The target is a PD-(D/E)XK endonuclease-like domain-containing protein from a Candidatus Lokiarchaeota archaeon: MIRRRDFIHQKIKYSFNWNVENHKAKMRQLYSNREEFKKLGIFLKRIYQGAIPDNLFNMKSIARASQFRITGLKNSYVKSLSKKLIRKEKIKLYNEDYKLSKFAQNVFLNYQKNQIKKIPGHEPILKNILIKDKDSIAIEVPIWYKNNVKNLTGHIDLIQIDNNRIKVIDYKPEGKFFYSLPQVATYGLLIKKLIKTEELTCISFNKNKAWEYKPELLLSSDLKEYLMLHKVKRTWENYI

The starting design is a 73-residue minibinder: MDKEDFQLFFWELSDEQLDKYYEEFLEIMKEYNLTGEEIFNYFEEFIDKNPGLDDETEAKNFLKYLKEKGKKR

Predicted structure:
């Protein structure tokens, strides 16, 4: 059974969907961290109940994690650094045979077969995954951090539980994963504030490839020093 | 359940309210020897039965619920 709750945040509709059957099956299979994973279940149930700080999401003065992007770096430098991070195994690269990439390919093929000329958006890709993939728990998940000093909101494309590991997943159809790495890593770090686990990774994917990495990569000296050298603003550092 | 969890689930509480209700929570845990897993199970039961409360009312009623469950154990 998939439970749905719609939110309007800054005039954009988000459709939270929670596959409760997949979630319950994963909870029965946990071999560690049951208390922390119970907390995740309560968090998702509260979202389904509409118990989220809508005012925080609707205030334009509050930062949104989707605004955290690496900008102002030449494509050749992005390509070079990305290759280095993959060689050093800070990023694991998957090709078009990756499971989520195959799900995306199937949606593209279905659009082609039905003569739909537009590119599939996030919703058809994510809903198809949520319905068909047993590891997929929830899509378009509101997430936030609120204290007296700093406030941050976001919407996570997809959360999976796989082999006692949480996967925080973002669909980027253009495949420019480096530029959005701060956004996706921030989602991972926010979930780690909620769930105290060492077993969490971030995934960016499209129909052709995927990147998998620890969210702490965003805070690593290798990345930070490289961005500082090239005078790239690191807007996320004030919030994480 | 720690203080950050209270802040997350009852985000409209003032710092003063948060301190007050969290201290009461700790007293309840000590008096009835409640475990972390039990607390989250009781919280899940509580929110299923009691939707749509403001945060202060929800926190107060949850603590009352915990006392009732602790006494019946």

The site centres on a target helix where hydrophobic Ile42 and Phe43 lie among Glu35 and the positively charged Lys38, Lys39, Lys45 and Arg46. Nearby, target Ala51, Ile52, Pro53, Trp144 and Leu194 offer more nonpolar surface. The binder meets this site mainly through helix 1, the loop after it, and helix 3. All structures and binding outcomes here are computer predictions, not measurements.

The first candidate makes the substitution F40L in helix 3, and the modelled interface improves. Binder Phe40 rests against target Glu35, Lys39 and Ile42; leucine keeps those partners and adds Lys38. Elsewhere, binder Phe9 gains contact with target Phe43. A smaller hydrophobic side chain may let the helices settle together more comfortably. This becomes the running best.

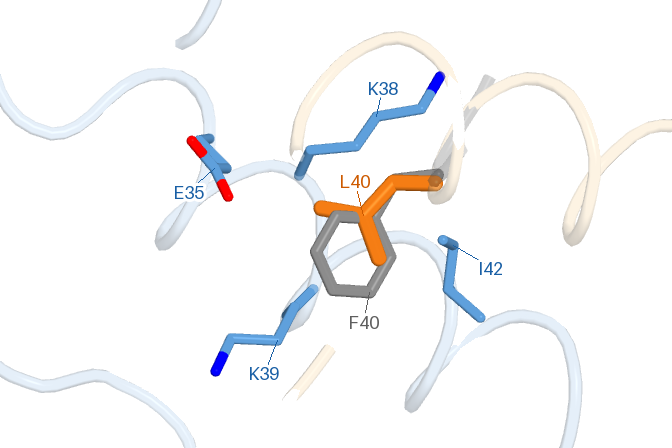
F40L beside target Glu35, Lys38, Lys39 and Ile42, with the old side chain gray, the new one orange and target residues blue. Here and below, any dashes link polar atoms that lie close in one sampled model; a bond that most other predictions lack is treated as absent in the text.

Combining L40Y and E44Q in helix 3 gives a far poorer predicted binder, so both are discarded. Binder Glu44 forms salt bridges with target Lys38 and Lys45, which neutral glutamine cannot reproduce, while tyrosine puts a large ring where Leu40 sits. The candidate cannot be placed reliably on the target, and either change could be responsible.

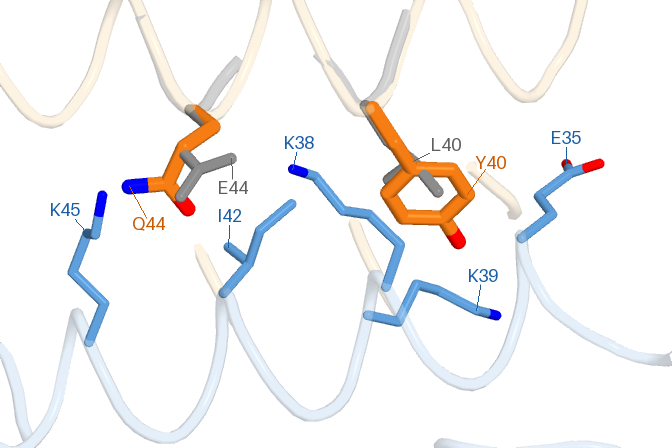
L40Y and E44Q laid onto the earlier pose, with target Glu35, Lys38, Lys39, Ile42 and Lys45.

With D48E alone, further along helix 3, the modelled interface deteriorates sharply. Binder Asp48 pairs with target Lys45. Glutamate keeps the negative charge, yet no trustworthy complex emerges. Its extra methylene may misplace the carboxylate, suggesting that reach matters as well as charge. Asp48 stays.

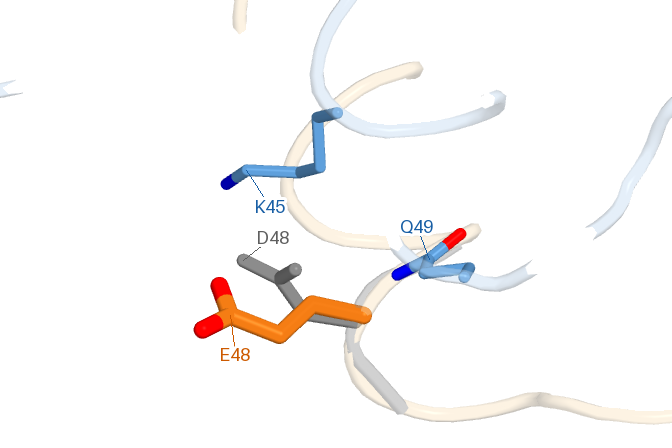
D48E superimposed on the earlier pose, near target Lys45 and Gln49.

The next candidate pairs W11F, in the loop after helix 1, with L40I, and is a much poorer predicted binder. Like tryptophan, binder Phe11 touches target Ala51, Ile52 and Pro53, but it loses Trp144 while gaining a backbone hydrogen bond to Lys146. Binder Ile40 loses target Glu35 and Ile42. Thinner packing at both positions is a plausible cause, and neither substitution is kept.

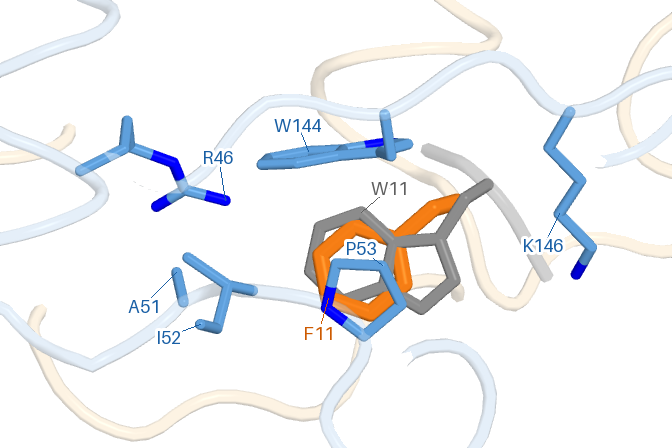
W11F among target Arg46, Ala51, Ile52, Pro53, Trp144 and Lys146.

Under L40D, the modelled interface deteriorates greatly, and leucine is retained. No dependable binding arrangement is found. Aspartate probably removes the nonpolar cover that binder Leu40 gives target Ile42, and it would bring a negative charge near target Glu35. Neighbouring lysines do not automatically make a position suitable for an acid.

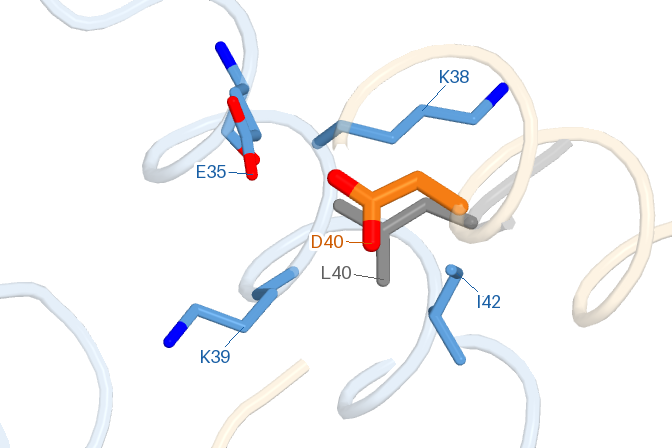
L40D laid onto the earlier pose, with target Glu35, Lys38, Lys39 and Ile42.

E4D in helix 1 and E37I in helix 3 together yield a better predicted binder. Binder position 4 keeps its salt bridge to target Lys196. Where binder Glu37 only grazes target Glu35, Ile37 lies against Asn33, Glu35 and Lys38, although binder Phe9 loses target Phe43. Trading a like-charge encounter for packing could explain the gain, but neither substitution is tested alone. Both join F40L in the running best.

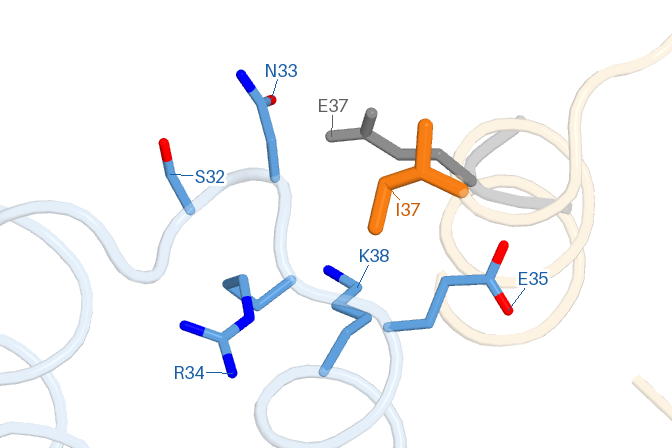
E37I with target Ser32, Asn33, Arg34, Glu35 and Lys38.

When N41S and F43V enter helix 3, the modelled interface deteriorates severely. Binder Asn41 hydrogen-bonds to target Lys38, and binder Phe43 leans on target Ile42. The shorter replacements may fail to reach those partners, though there is no reliable complex to inspect. The running best is unchanged.

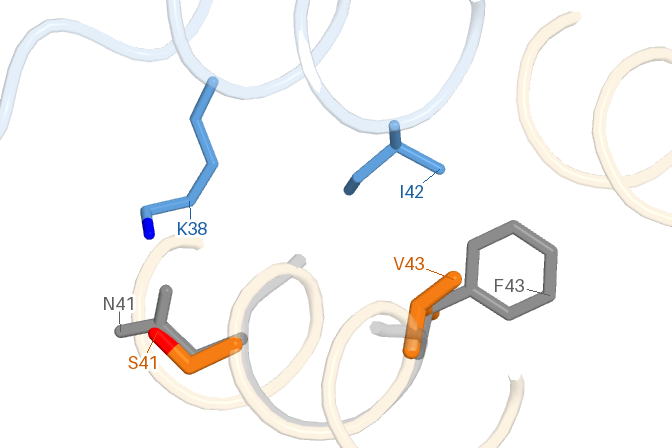
F43V and N41S with target Lys38 and Ile42.

A candidate carrying L8M in helix 1 and G36K in helix 3 is a far poorer predicted binder and is set aside. Binder Leu8 nestles among target Phe43, Trp144 and Leu194, while binder Gly36 just brushes target Glu35. Flexible methionine may fit the hydrophobic patch less well, or lysine may crowd the space glycine leaves open. The candidate's placement is too uncertain to tell.

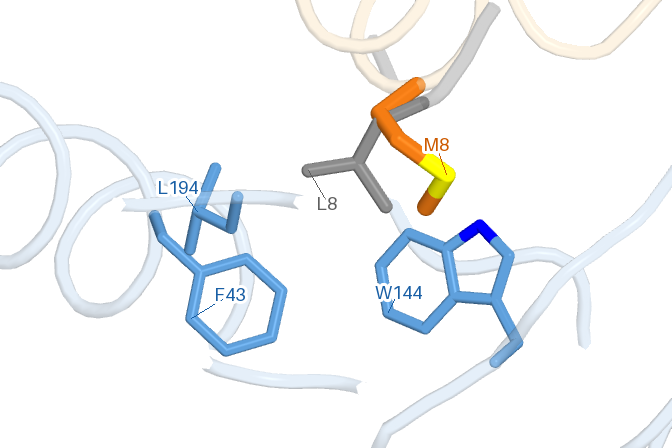
L8M overlaid on the earlier pose, with target Phe43, Trp144 and Leu194.

With K20E in helix 2 and G52K in the loop after helix 3, the modelled interface improves. Binder position 20 has no consistent target contact before or after. Binder Lys52, unlike the glycine, reaches target Ala51, though it also approaches the like-charged Arg46. Binder Leu8 gains a backbone hydrogen bond to target Trp144, and binder Phe9 regains target Phe43 while losing its backbone hydrogen bond to Arg46. These mixed changes do not clearly explain the gain. Both substitutions pass into the running best.

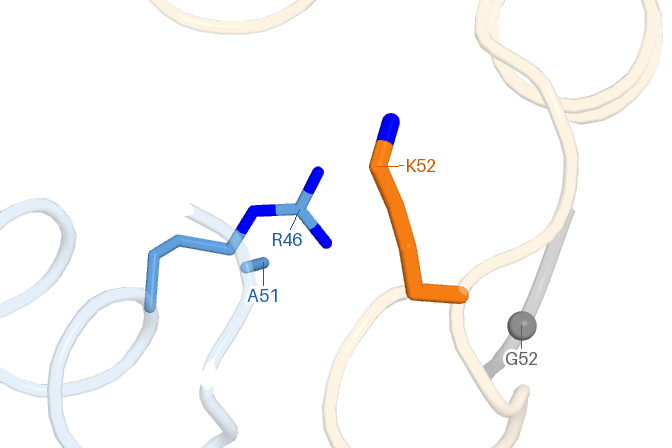
G52K near target Arg46 and Ala51.

D15T in helix 2 plus E58D in helix 4 makes a much poorer predicted binder, and neither is adopted. Binder Asp15 hydrogen-bonds to target Asn148, and binder Glu58 forms a salt bridge with target Arg46. Threonine drops the charge and aspartate shortens the reach, so either link might fail, but no convincing docked structure is available to check.

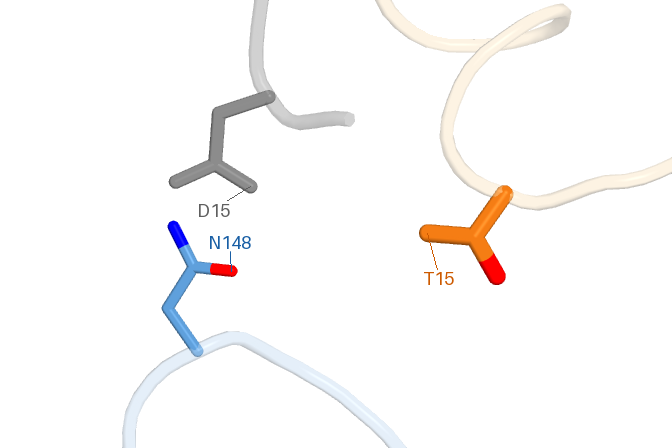
D15T laid onto the earlier pose, beside target Asn148.

Next come E44Q and I47V in helix 3, and the modelled interface deteriorates steeply. The binder sits differently on the target. Its Gln44 still touches target Ile42 but lacks the salt bridges to Lys38 and Lys45. Binder Ile47 lies along target Lys45 and Arg46, with a backbone hydrogen bond to Gln49, whereas valine meets Lys39 instead. The original residues probably help hold helix 3 in register, and both remain.

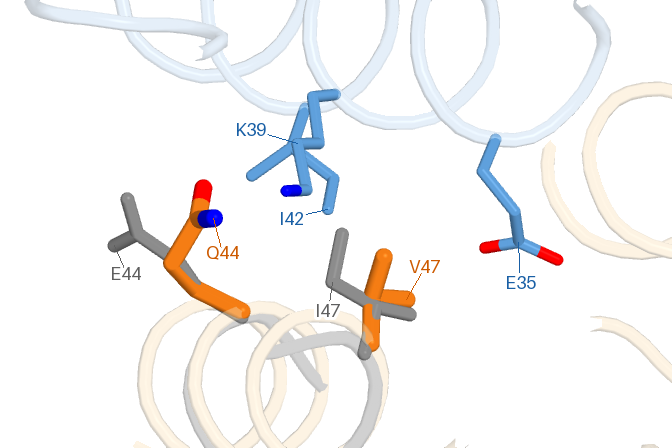
E44Q and I47V, with the old binder laid onto the new pose, near target Glu35, Lys39 and Ile42.

Substituting L40G and N41Y produces a far poorer predicted binder, which is dropped. No credible placement is found. Glycine removes the side chain covering target Glu35, Lys38 and Ile42 and tends to destabilize helices, while bulky tyrosine may disrupt the hydrogen bond from binder position 41 to target Lys38.

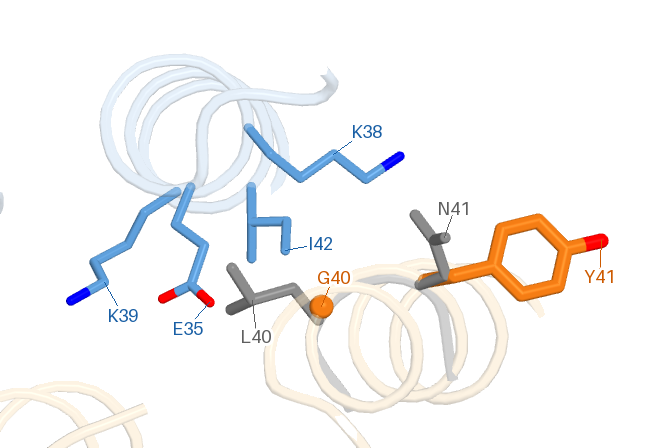
L40G and N41Y on the earlier pose, with target Glu35, Lys38, Lys39 and Ile42.

After L8I and G36P, the modelled interface deteriorates drastically, so the running best stands. The binding geometry is unresolved. Isoleucine branches closer to the backbone than leucine and may sit badly against target Phe43, Trp144 and Leu194; proline could also distort the beginning of binder helix 3.

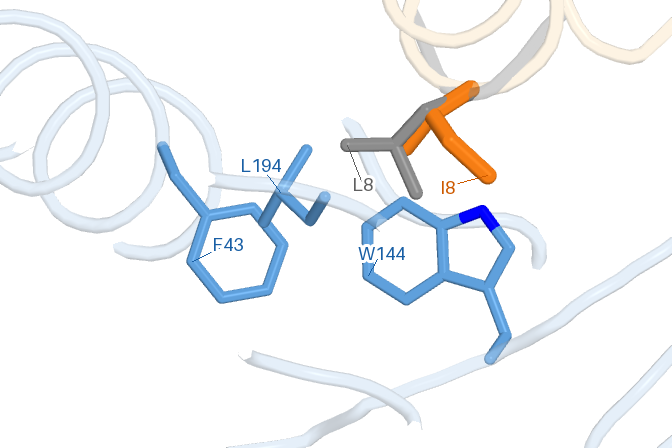
L8I superimposed on the earlier pose, among target Phe43, Trp144 and Leu194.

W11F and L40I return on the current running best and give a poorer predicted binder, by a smaller margin than before. This time binder Phe11 keeps target Trp144, along with a new backbone hydrogen bond to Lys146. Binder Ile40 exchanges target Ile42 for Lys39. Binder Leu8 also loses its hydrogen bond to target Trp144, and binder Glu44 its salt bridge to target Lys38. Position 40 leaves target Ile42 in both attempts, which hints that this contact matters. The pair is again rejected.

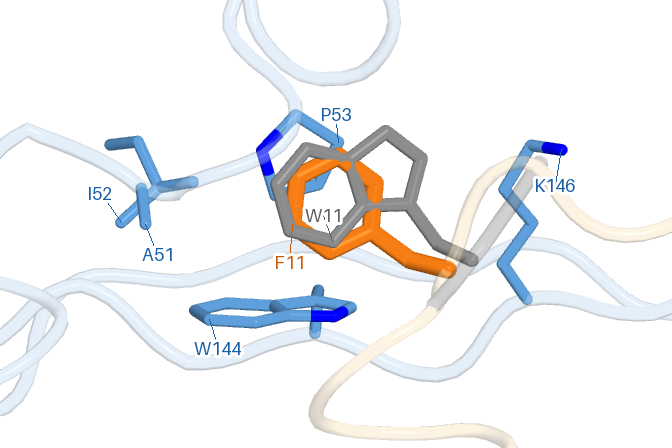
W11F with target Ala51, Ile52, Pro53, Trp144 and Lys146.

With D5I in helix 1 and F43I in helix 3, the modelled interface deteriorates considerably, and neither is carried forward. Binder Ile5 touches target Lys39 and Leu194 but forfeits aspartate's salt bridge to Lys39. Binder position 43 still meets target Ile42. Target Trp144 loses its hydrogen bond with binder Leu8 and its packing with Trp11, and binder Phe9 leaves target Phe43. The added nonpolar contact apparently falls far short of offsetting these losses.

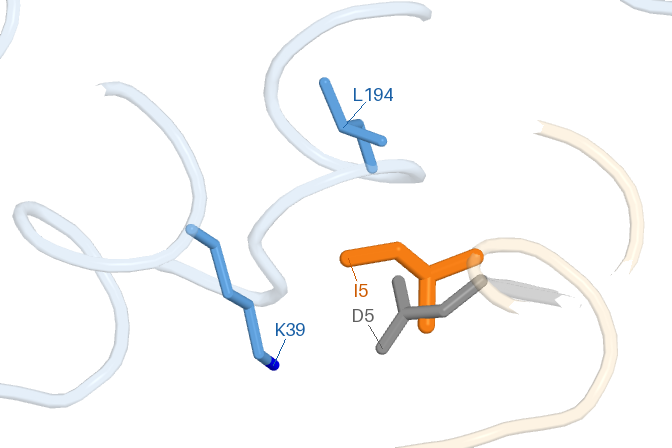
D5I beside target Lys39 and Leu194.

L40R with I47A is a much poorer predicted binder, leaving the running best in place. The complex is too uncertain to interpret directly. Arginine would bring positive charge near target Lys38 and Lys39, and alanine would give up most of binder Ile47's contact with target Lys45 and Arg46.

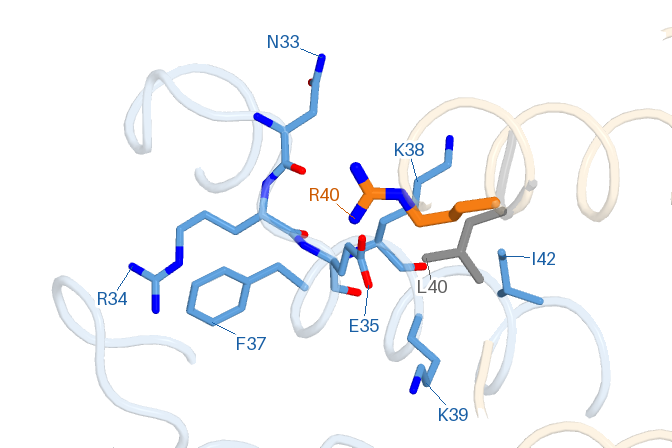
L40R laid onto the earlier pose, with target residues including Glu35, Lys38, Lys39 and Ile42.

The overall best design carries E4D, K20E, E37I, F40L and G52K, and is a far better predicted binder than the start: MDKDDFQLFFWELSDEQLDEYYEEFLEIMKEYNLTGIEILNYFEEFIDKNPKLDDETEAKNFLKYLKEKGKKR

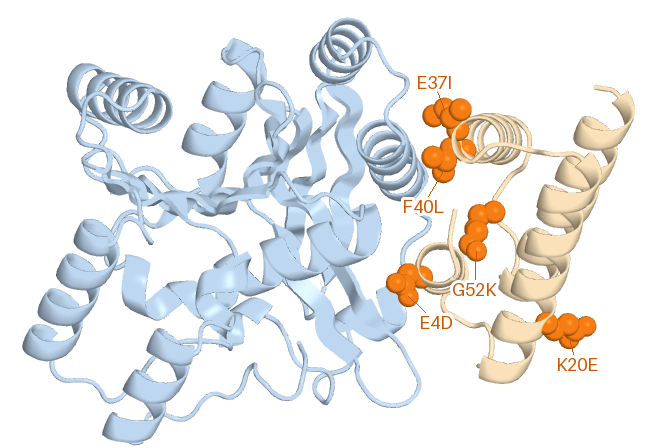
The final complex, with the target pale blue, the binder pale orange and side chains that differ from the start as orange spheres.

For this target, the predictions favor closely fitted hydrophobic side chains bordered by acids. Binder Phe9, Leu40 and Phe43 cover target Ile42; binder Leu8 fills the patch of target Phe43, Trp144 and Leu194; and binder Trp11 spans target Ala51, Ile52, Pro53 and Trp144. Binder Ile37 and Ile47 extend the packing along helix 3. Around them, binder Asp2 and Asp4 pair with target Lys196, Asp4 also with target Lys193, Asp5 with target Lys39, Glu44 with target Lys38 and Lys45, Asp48 with target Lys45, and Glu58 with target Arg46. Binder Asp15 and Asn41 add hydrogen bonds.

The clearest predicted preferences come from single substitutions: leucine over phenylalanine or aspartate at binder position 40, and aspartate over glutamate at 48. More tentatively, the paired substitutions argue against neutralizing the binder's interface acids, shrinking its Trp11, Phe43 or Ile47, or replacing its Leu8, Gly36 or Asn41. Even a swap that preserves charge or hydrophobicity can be costly in these models, so side-chain length and branching deserve equal attention.